# Side-chain recognition between a minibinder and a carboxymuconolactone decarboxylase-like protein

The target was a carboxymuconolactone decarboxylase-like domain-containing protein from Hyphomonadaceae: MNDQFLDDVFLPDLGIAAGLAVWGFRACARGGAGCCTVVSGFSRAFGERNGPRVLGDVLNFARFIGHSGRRKVALAMPGCARLSSDELSIIACLAAGQAGDRALMDAHLTWLMASSPPADLSDTVLAITSAFQLAGLEIEMPELVVSASRPARSSIVAVESGHA

The starting design was a 70-residue minibinder: SEEELLKRLKEHGLEDLFEEGEEITPDNVFTKIQFFLSPEQKKKAEKAYKEYRETGDAEEFFKKMVKILQ

Co-folded model of the target and the binder:
């Protein structure tokens, strides 16, 4: 059982920027560009030109983790209000990148990849955080205390990694 | 009511919020709709969602969301 939802941590409580980033990541990891509603959400947040561009960067982020990573990353379904500890690391990675803390950003990327992140991945993450900052979407650094939680019965989808 | 919520979403141009075959639940509604709500609407939706988490009453959540989306 690899279902691991964080106790008492709900995605909507982490702010709208974190929610949008995680929603985008989940959708991209499931099936490429995702559904037209995710495209619409990014277009509302970033504008008609920039929304698809930022979502494309999120797709590349998910693809780096999925194709070049050396471990499985646990993701909840896109609509799920709960999140895994891996999703918290994704948020922390983006928050660190937005705040200019490259060491912390790269530490989370190393954890997510289970290996050193390639420069292209770091550049992709910084492009995402720059776009979020320009849109006035601040990703707050989440509290990284991971409680010992009981597995939830909600759906968890692992991003396939390390076997390409 | 779920049906009334879907009608209200269509009226606001948000019928594509859910993919074909996607289950309509309070979790799916709240997590996605917050990106399309005003700050006042979001506060009301957050309260409604918190109440749903305590009670399990999905129909009450849907009724409140319909009012929020008027």
């Amino acid at each position: 059982m690899n279902d691991q939802f964080l106790d008492d941590v709900f995605l909507p409580d982490l702010g709208i920027a974190a929610g949008l980033a995680v929603w985008g990541f989940r959708a991209c990891a499931r099936g490429g560009a995702g559904c037209c509603t995710v495209v619409s959400g990014f277009s509302r947040a970033f504008g008609e030109r920039n929304g698809p561009r930022v979502l494309g960067d999120v797709l590349n982020f998910a693809r780096f983790i999925g194709h070049s990573g050396r471990r499985k990353v646990a993701l909840a379904m896109p609509g799920c209000a709960r999140l895994s500890s891996d999703e918290l690391s994704i948020i922390a990675c983006l928050a660190a990148g937005q705040a200019g803390d490259r060491a912390l950003m790269d530490a989370h990327l190393t954890w997510l990849m289970a290996s050193s992140p390639p420069a292209d991945l770091s550049d992709t993450v910084l492009a995402i955080t720059s776009a979020f900052q320009l849109a006035g979407l601040e990703i707050e650094m989440p509290e990284l205390v991971v409680s010992a939680s009981r597995p939830a019965r909600s759906s968890i989808v692992a991003v396939e990694s390390g076997h390409a | 009511s779920e049906e009334e919520l879907l009608k209200r979403l269509k009226e606001h141009g948000l019928e594509d919020l859910f993919e074909e075959g996607e289950e309509i639940t309070p979790d799916n509604v709240f997590t996605k709709i917050q990106f399309f709500l005003s700050p006042e609407q979001k506060k009301k939706a957050e309260k409604a969602y918190k109440e749903y988490r305590e009670t399990g009453d999905a129909e009450e959540f849907f009724k409140k969301m319909v009012k929020i989306l008027q």

The binder met the site mainly through its second helix. Its Phe35 lay against target Ile16, Gly19, Leu20 and Trp23, and its Phe36 against target Trp23, Ser40, Gly41 and Arg44, all helical residues. Binder Phe30 touched target Pro12, while binder Thr31 and Lys32 reached a target loop at Gly79.

Every structure and binding outcome here was computed, not measured. Each trial mutated the template, meaning the best binder found up to that point.

## Trial 1

With p.Glu46Trp, predicted association with the target improved greatly. Glu46, in the binder's third helix, had made no lasting contact, whereas tryptophan rested on target Pro12 and Asp13. Binder Asn28 and Thr31 also gained contacts with target Gly79 and Ala81, respectively. An indole offers proline a broad nonpolar face, and losing a negative charge near target Asp13 may also have helped. This variant became the template.

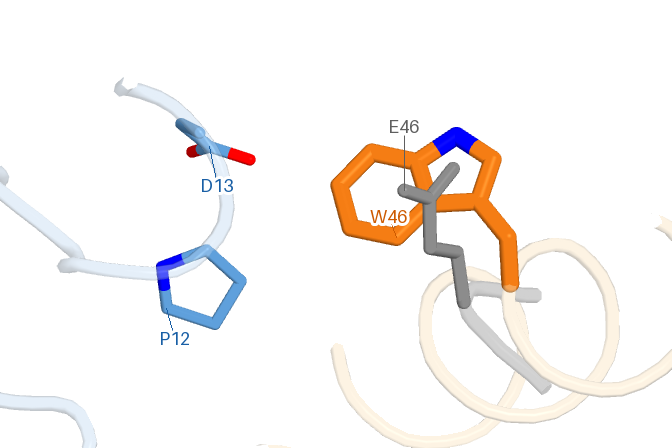
The p.Glu46Trp mutation beside target Pro12 and Asp13, with the old side chain gray, the new one orange and target residues blue. Each close-up shows one of several predicted models, with close polar atoms joined by dashes; the text goes by what most predictions agree on, which may be fewer bonds.

## Trial 2

The prediction for p.Phe30Tyr was a worse binder. Either ring touched target Pro12, but binder Asn28 lost target Gly79. The hydroxyl found no evident partner and may have been costly to desolvate. Phe30 stayed.

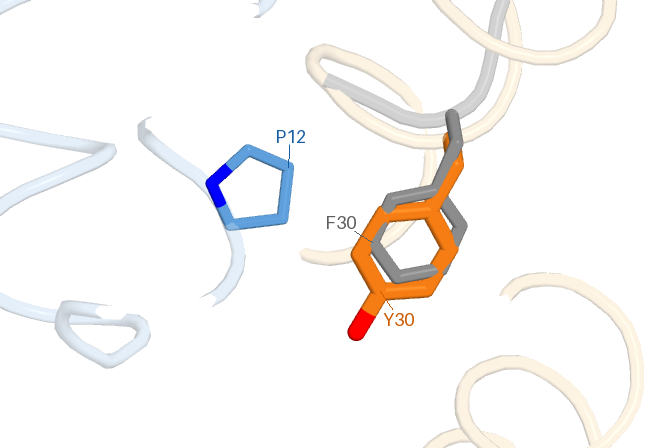
The p.Phe30Tyr mutation with target Pro12.

## Trial 3

The p.Lys32Tyr + p.Phe36Tyr variant was modelled as a far weaker binder than the template. Tyr32 added target Pro78 to the lysine's contacts with target Trp23 and Gly79. Tyr36 hydrogen-bonded to the target's Thr37 backbone but gave up packing against that residue and target Ser40, and binder Thr31 lost target Ala81. The new contacts apparently did not compensate, and neither mutation was kept.

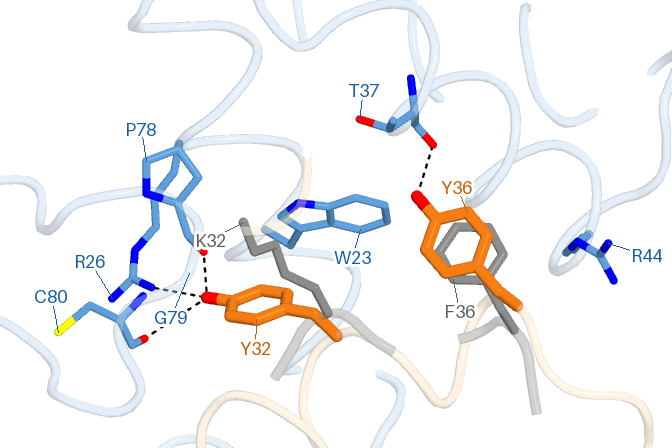
The p.Lys32Tyr + p.Phe36Tyr mutations with target Trp23, Thr37, Arg44, Pro78 and Gly79.

## Trial 4

Adding p.Leu17Met + p.Thr31Pro was expected to weaken binding sharply. No reliable complex emerged, and the pair was dropped. Binder Leu17, in a loop, had touched target Thr37. Binder Thr31 had contacted target Pro12, Gly79 and Ala81 and hydrogen-bonded to the Gly79 backbone. Proline lacks a hydrogen-bond donor and can distort a helix, making it a plausible but unproven cause.

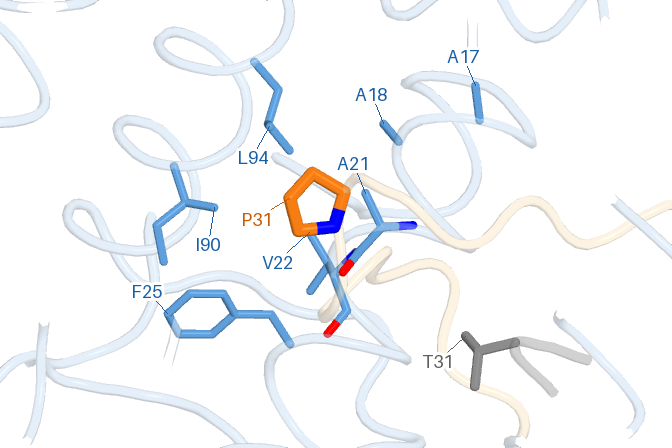
The p.Thr31Pro mutation, with the variant overlaid on the earlier pose, and target Ala17, Ala18, Ala21, Val22 and Phe25.

## Trial 5

Bearing p.Asp27Glu + p.Phe36Trp, the binder was predicted to bind much less strongly. Position 27, in the second helix, switched from target Ala81 to Phe10. Trp36 kept only target Thr37 and Arg44, suggesting that the larger ring fitted poorly. Binder Tyr49 gained a hydrogen bond to target Asp13, but binder Asn28 and Thr31 lost target Gly79. The template stood.

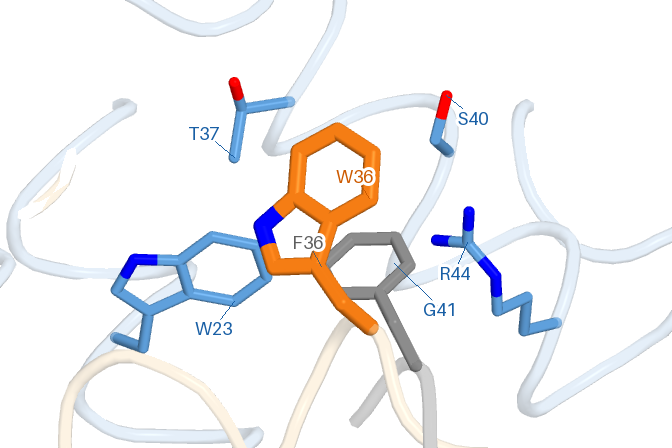
The p.Phe36Trp mutation with target Trp23, Thr37, Ser40, Gly41 and Arg44.

## Trial 6

With p.Asp27Met + p.Thr31Val, modelled association deteriorated severely, leaving no trustworthy pose. Binder Asp27 had touched target Ala81. Valine matches threonine's shape but lacks its hydroxyl, so lost polarity near target Gly79 may have mattered, although the methionine could equally have been responsible. Both were discarded.

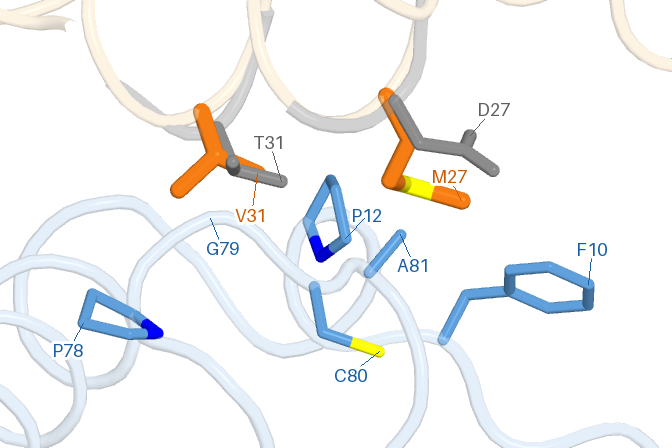
The p.Asp27Met + p.Thr31Val mutations, overlaid on the earlier pose, with target Phe10, Pro12, Gly79 and Ala81.

## Trial 7

For p.Phe36Tyr alone, the prediction was a far worse binder, with no dependable placement. Phenylalanine had nestled among target Trp23, Thr37, Ser40, Gly41 and Arg44, where an added hydroxyl was presumably hard to accommodate. This mutation could therefore have accounted for the loss in trial 3, even though it formed a hydrogen bond there. Phe36 remained.

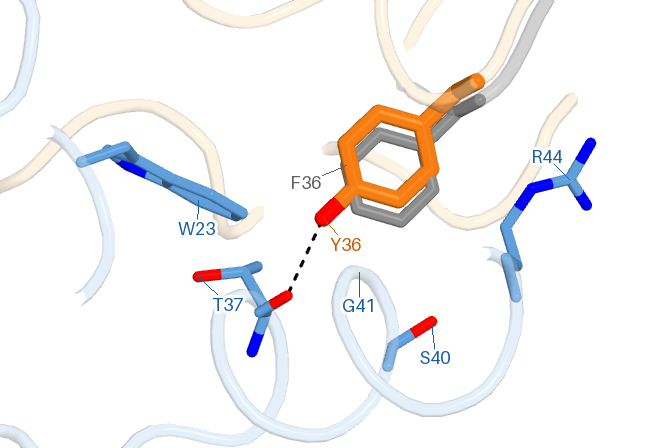
The p.Phe36Tyr mutation with target Trp23, Thr37, Ser40, Gly41 and Arg44.

## Trial 8

The p.Phe30Met + p.Lys32Phe + p.Phe35Met + p.Lys50Tyr variant was computed to be much the weaker binder. It could not be placed with confidence and was set aside. Flexible methionines replaced the rings facing target Pro12 and the Ile16 to Trp23 stretch, while a bulky ring replaced the lysine beside target Trp23. Binder Lys50 had made no stable contact. The individual effects could not be separated.

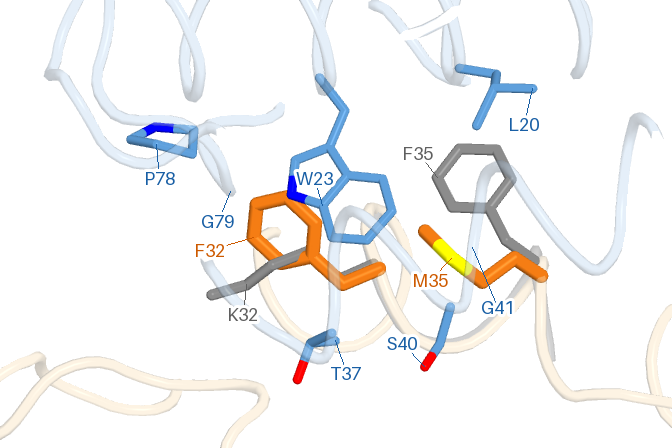
The p.Lys32Phe + p.Phe35Met mutations, overlaid on the earlier pose, with target Leu20, Trp23, Pro78 and Gly79.

## Trial 9

Adding p.Asp16Asn + p.Gln34Arg was expected to make binding tighter. Binder loop position 16 kept its backbone hydrogen bond to target Thr37. In the second helix, Gln34 had only grazed target Ile16, whereas arginine lay against both Ile16 and Pro12. Its long aliphatic stem may have covered this nonpolar surface better, though neither mutation was tested alone. Both entered the template.

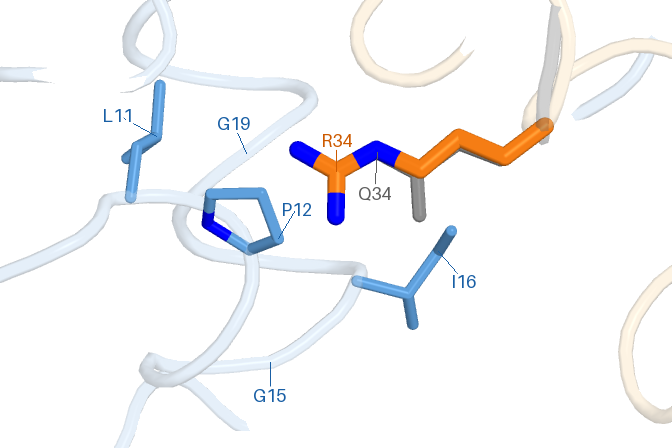
The p.Gln34Arg mutation with target Leu11, Pro12, Gly15, Ile16 and Gly19.

## Trial 10

Bearing p.Asn16Asp + p.Phe36Ala + p.Leu37Met + p.Arg53Val, the binder was predicted to bind far less strongly, and no credible pose was found. Alanine removed the ring beside target Trp23, and valine removed the charge that had formed a salt bridge with target Asp13. Either loss could have outweighed the milder changes at binder Asn16 and Leu37, the latter only brushing target Arg44. None was retained.

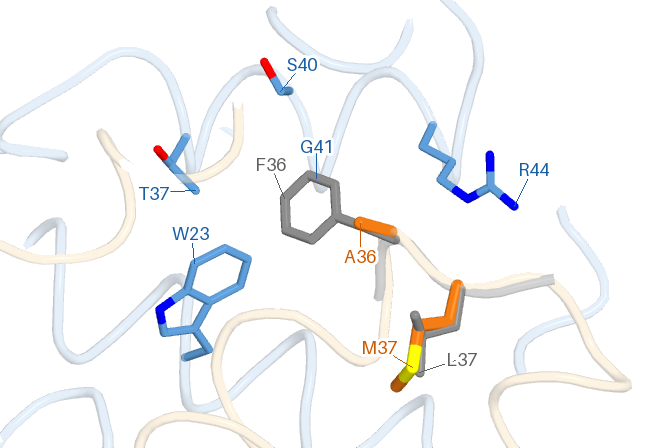
The p.Phe36Ala + p.Leu37Met mutations, overlaid on the earlier pose, with target Trp23, Thr37, Ser40, Gly41 and Arg44.

## Trial 11

With p.Asn16Asp + p.Asp27Asn + p.Arg34Gln + p.Glu60Lys, predicted association deteriorated. Binder positions 16 and 27 kept their contacts, and position 60 still had none. Gln34 lost target Pro12 and scarcely reached Ile16, and binder Asn28 lost target Gly79. This reversal of trial 9 was consistent with a useful Arg34 but did not isolate it. The template was unchanged.

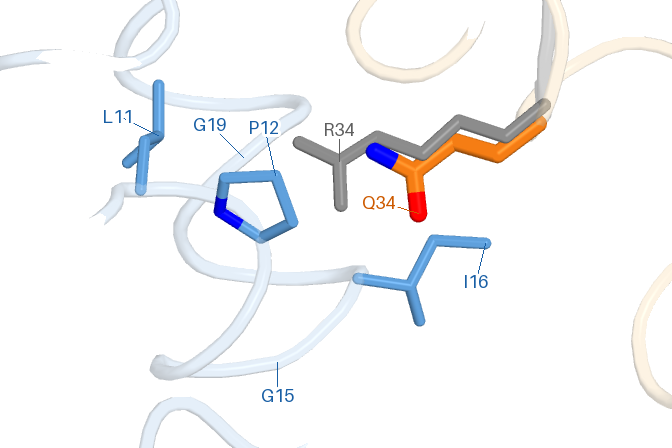
The p.Arg34Gln mutation with target Leu11, Pro12, Gly15, Ile16 and Gly19.

## Trial 12

The prediction for p.Trp46Leu was a much worse binder. Leucine held neither target Pro12 nor Asp13. Binder Asn28 and Thr31 also lost packing against target Gly79, and binder Lys32 lost target Trp23. Since both glutamate and leucine fell short, the indole's reach and flat face probably mattered more than removal of charge. Trp46 stayed.

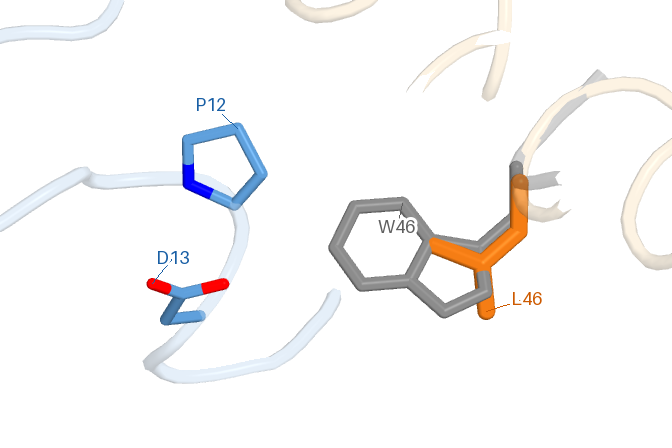
The p.Trp46Leu mutation with target Pro12 and Asp13.

## Trial 13

The p.Phe30Trp + p.Phe36Glu variant was modelled as far weaker, without a convincing pose, and was discarded. It enlarged the ring facing target Pro12 and replaced the ring beside target Trp23 with a carboxylate. Partly burying that charge was probably costly, even with target Arg44 nearby.

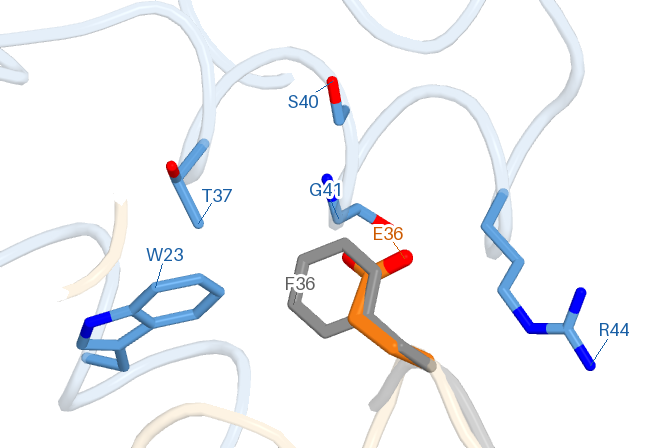
The p.Phe36Glu mutation, overlaid on the earlier pose, with target Trp23, Thr37, Ser40, Gly41 and Arg44.

## Trial 14

Adding p.Lys32Leu + p.Ser38Asp was expected to tighten binding. Leucine kept the lysine's contacts with target Trp23 and Gly79, perhaps suiting them better without a charge, while loop position 38 made no steady contact. Binder Glu19 gained target Pro78, and binder Glu22 gained target Met77 and a hydrogen bond to the Gly79 backbone. Meanwhile, binder Thr31 lost target Gly79 and binder Asp27 lost target Ala81. Both mutations joined the template.

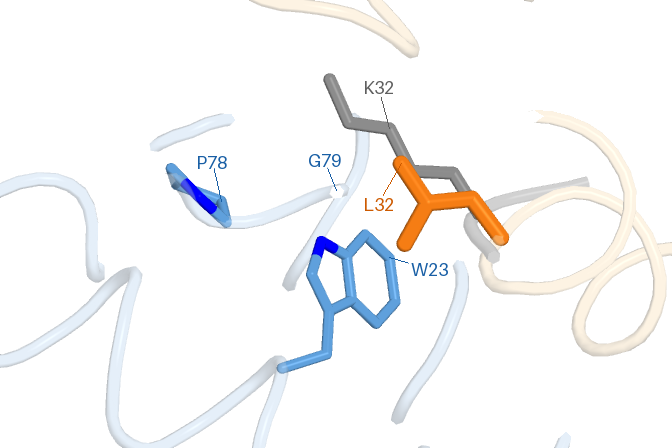
The p.Lys32Leu mutation with target Trp23, Pro78 and Gly79.

## Trial 15

Bearing p.Phe36Arg, the binder was computed to bind much less strongly, and its position became uncertain. A flexible cation was presumably a poor substitute for a compact ring between target Trp23 and the positively charged Arg44. Phe36 was kept.

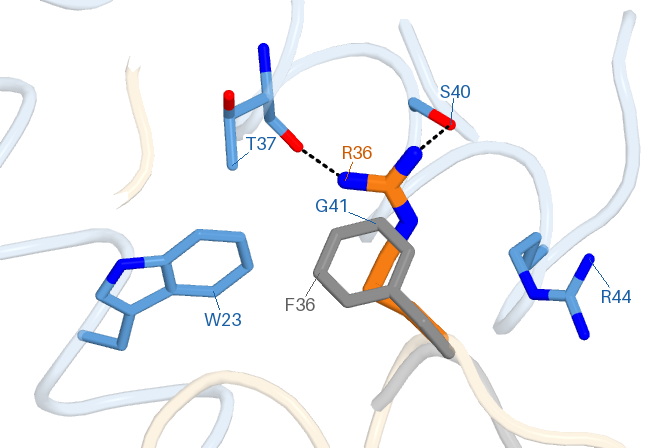
The p.Phe36Arg mutation with target Trp23, Thr37, Ser40, Gly41 and Arg44.

## Trial 16

With p.Phe35Asp, predicted association fell steeply and no reliable pose remained. Phenylalanine had covered target Ile16, Gly19, Leu20 and Trp23. Aspartate probably left this hydrophobic patch unfilled while bringing an unpaired charge to it. Phe35 was kept.

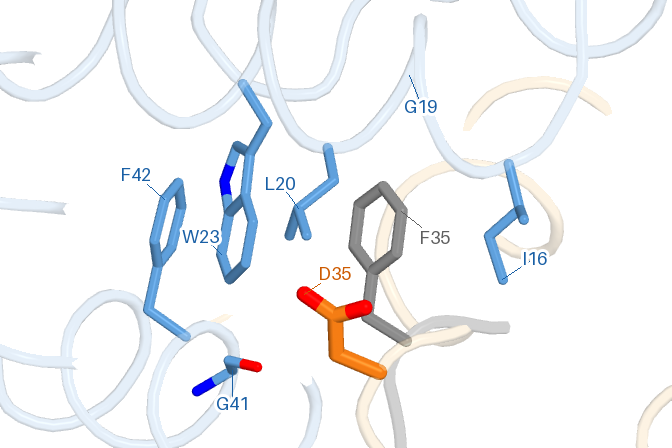
The p.Phe35Asp mutation, overlaid on the earlier pose, with target Ile16, Gly19, Leu20 and Trp23.

## Trial 17

For p.Phe30Trp + p.Phe36Leu, the prediction was a far worse binder. Trp30 still met target Pro12, but Leu36 reached only target Trp23 and Thr37, suggesting that hydrophobicity without a ring was insufficient. Binder Glu19 shifted from target Pro78 to Met77, and binder Glu22 lost target Met77 and Gly79. The pair was dropped.

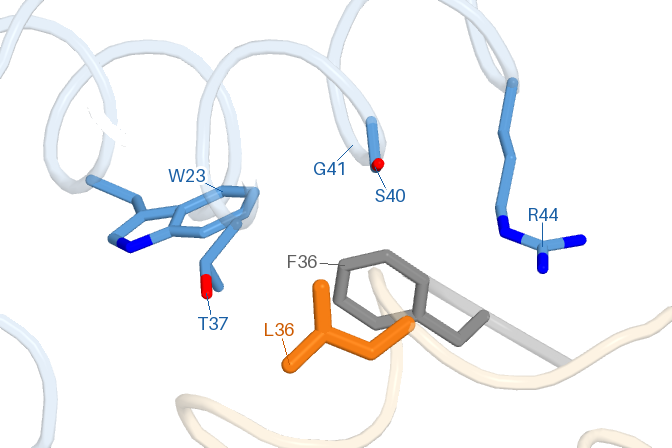
The p.Phe36Leu mutation with target Trp23, Thr37, Ser40, Gly41 and Arg44.

## Trial 18

The p.Asn16Gln + p.Glu19Lys + p.Asp27Ser + p.Phe36Leu variant was modelled as much weaker than the template. Charge reversal at binder position 19 removed a salt bridge to target Arg30 and contact with Pro78. Gln16 lost a faint touch on target Thr37, and Ser27 lost target Phe10. Leu36 kept only target Ser40, with a backbone hydrogen bond to Arg44. Several losses probably combined, and the template stood.

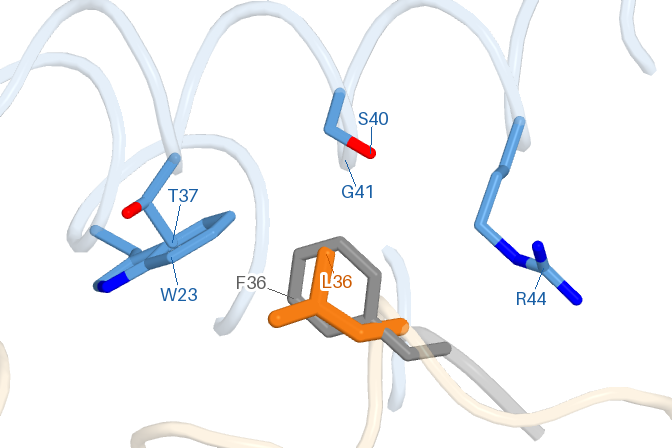
The p.Phe36Leu mutation with target Trp23, Thr37, Ser40, Gly41 and Arg44.

## Trial 19

Adding p.Ser1Gly + p.Glu22Leu + p.Asp38Ser + p.Pro39Asp was expected to make binding tighter. Binder loop position 22 traded its hydrogen bond for packing across target Met77, Gly79 and Cys80, a surface well suited to leucine. Binder positions 1 and 39 had no steady contacts, Ser38 merely skimmed target Arg44, and Asn28 lost target Gly79. Leu22 was the likeliest contributor but was not isolated. All four mutations were kept.

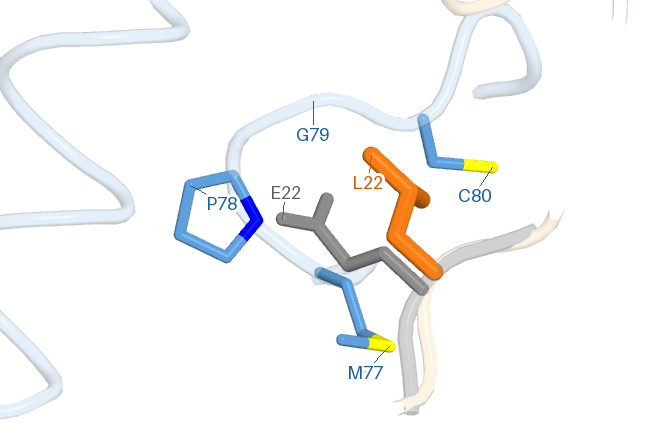
The p.Glu22Leu mutation with target Met77, Pro78, Gly79 and Cys80.

## The resulting design

The best design came from trial 19, with a confidently modelled interface and far better predicted binding than the start: GEEELLKRLKEHGLENLFEEGLEITPDNVFTLIRFFLSDEQKKKAWKAYKEYRETGDAEEFFKKMVKILQ

Relative to the start, it carried p.Ser1Gly + p.Asp16Asn + p.Glu22Leu + p.Lys32Leu + p.Gln34Arg + p.Pro39Asp + p.Glu46Trp.

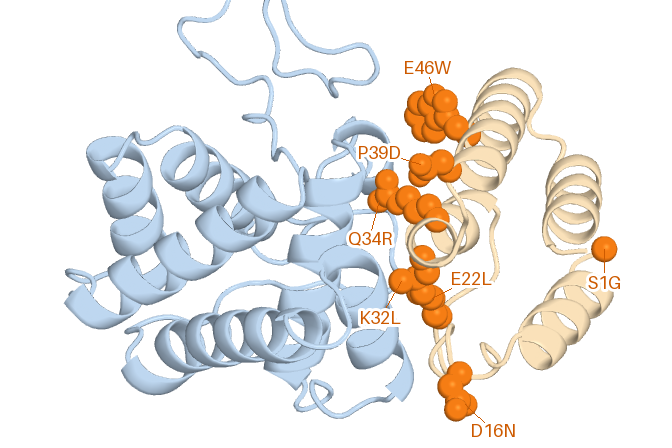
The final complex, with the target pale blue, the binder pale orange and side chains that differ from the start as orange spheres.

## What the target asks of a binder

The predictions favored a core of two binder phenylalanines flanking target Trp23: Phe35 over target Ile16, Gly19 and Leu20, and Phe36 against target Thr37, Ser40 and Gly41. Near target Pro12, they preferred binder Phe30 to tyrosine and Trp46 to glutamate or leucine. Trp46 made no steady contact in the final model, however, so its role there remained uncertain.

Around this core, the favored designs placed binder Leu22 and Leu32 against the target's Met77 to Cys80 loop and binder Arg34 against target Ile16, although each arrived with other mutations. They also retained binder Thr31 beside target Ala81, and salt bridges from binder Glu19 to target Arg30 and binder Arg53 to target Asp13.

Above all, the predictions argued against replacing Phe35 or Phe36. Aspartate at 35 and tyrosine or arginine at 36 were each enough to weaken modelled binding severely, and every combination altering either position, or Thr31, also fared far worse.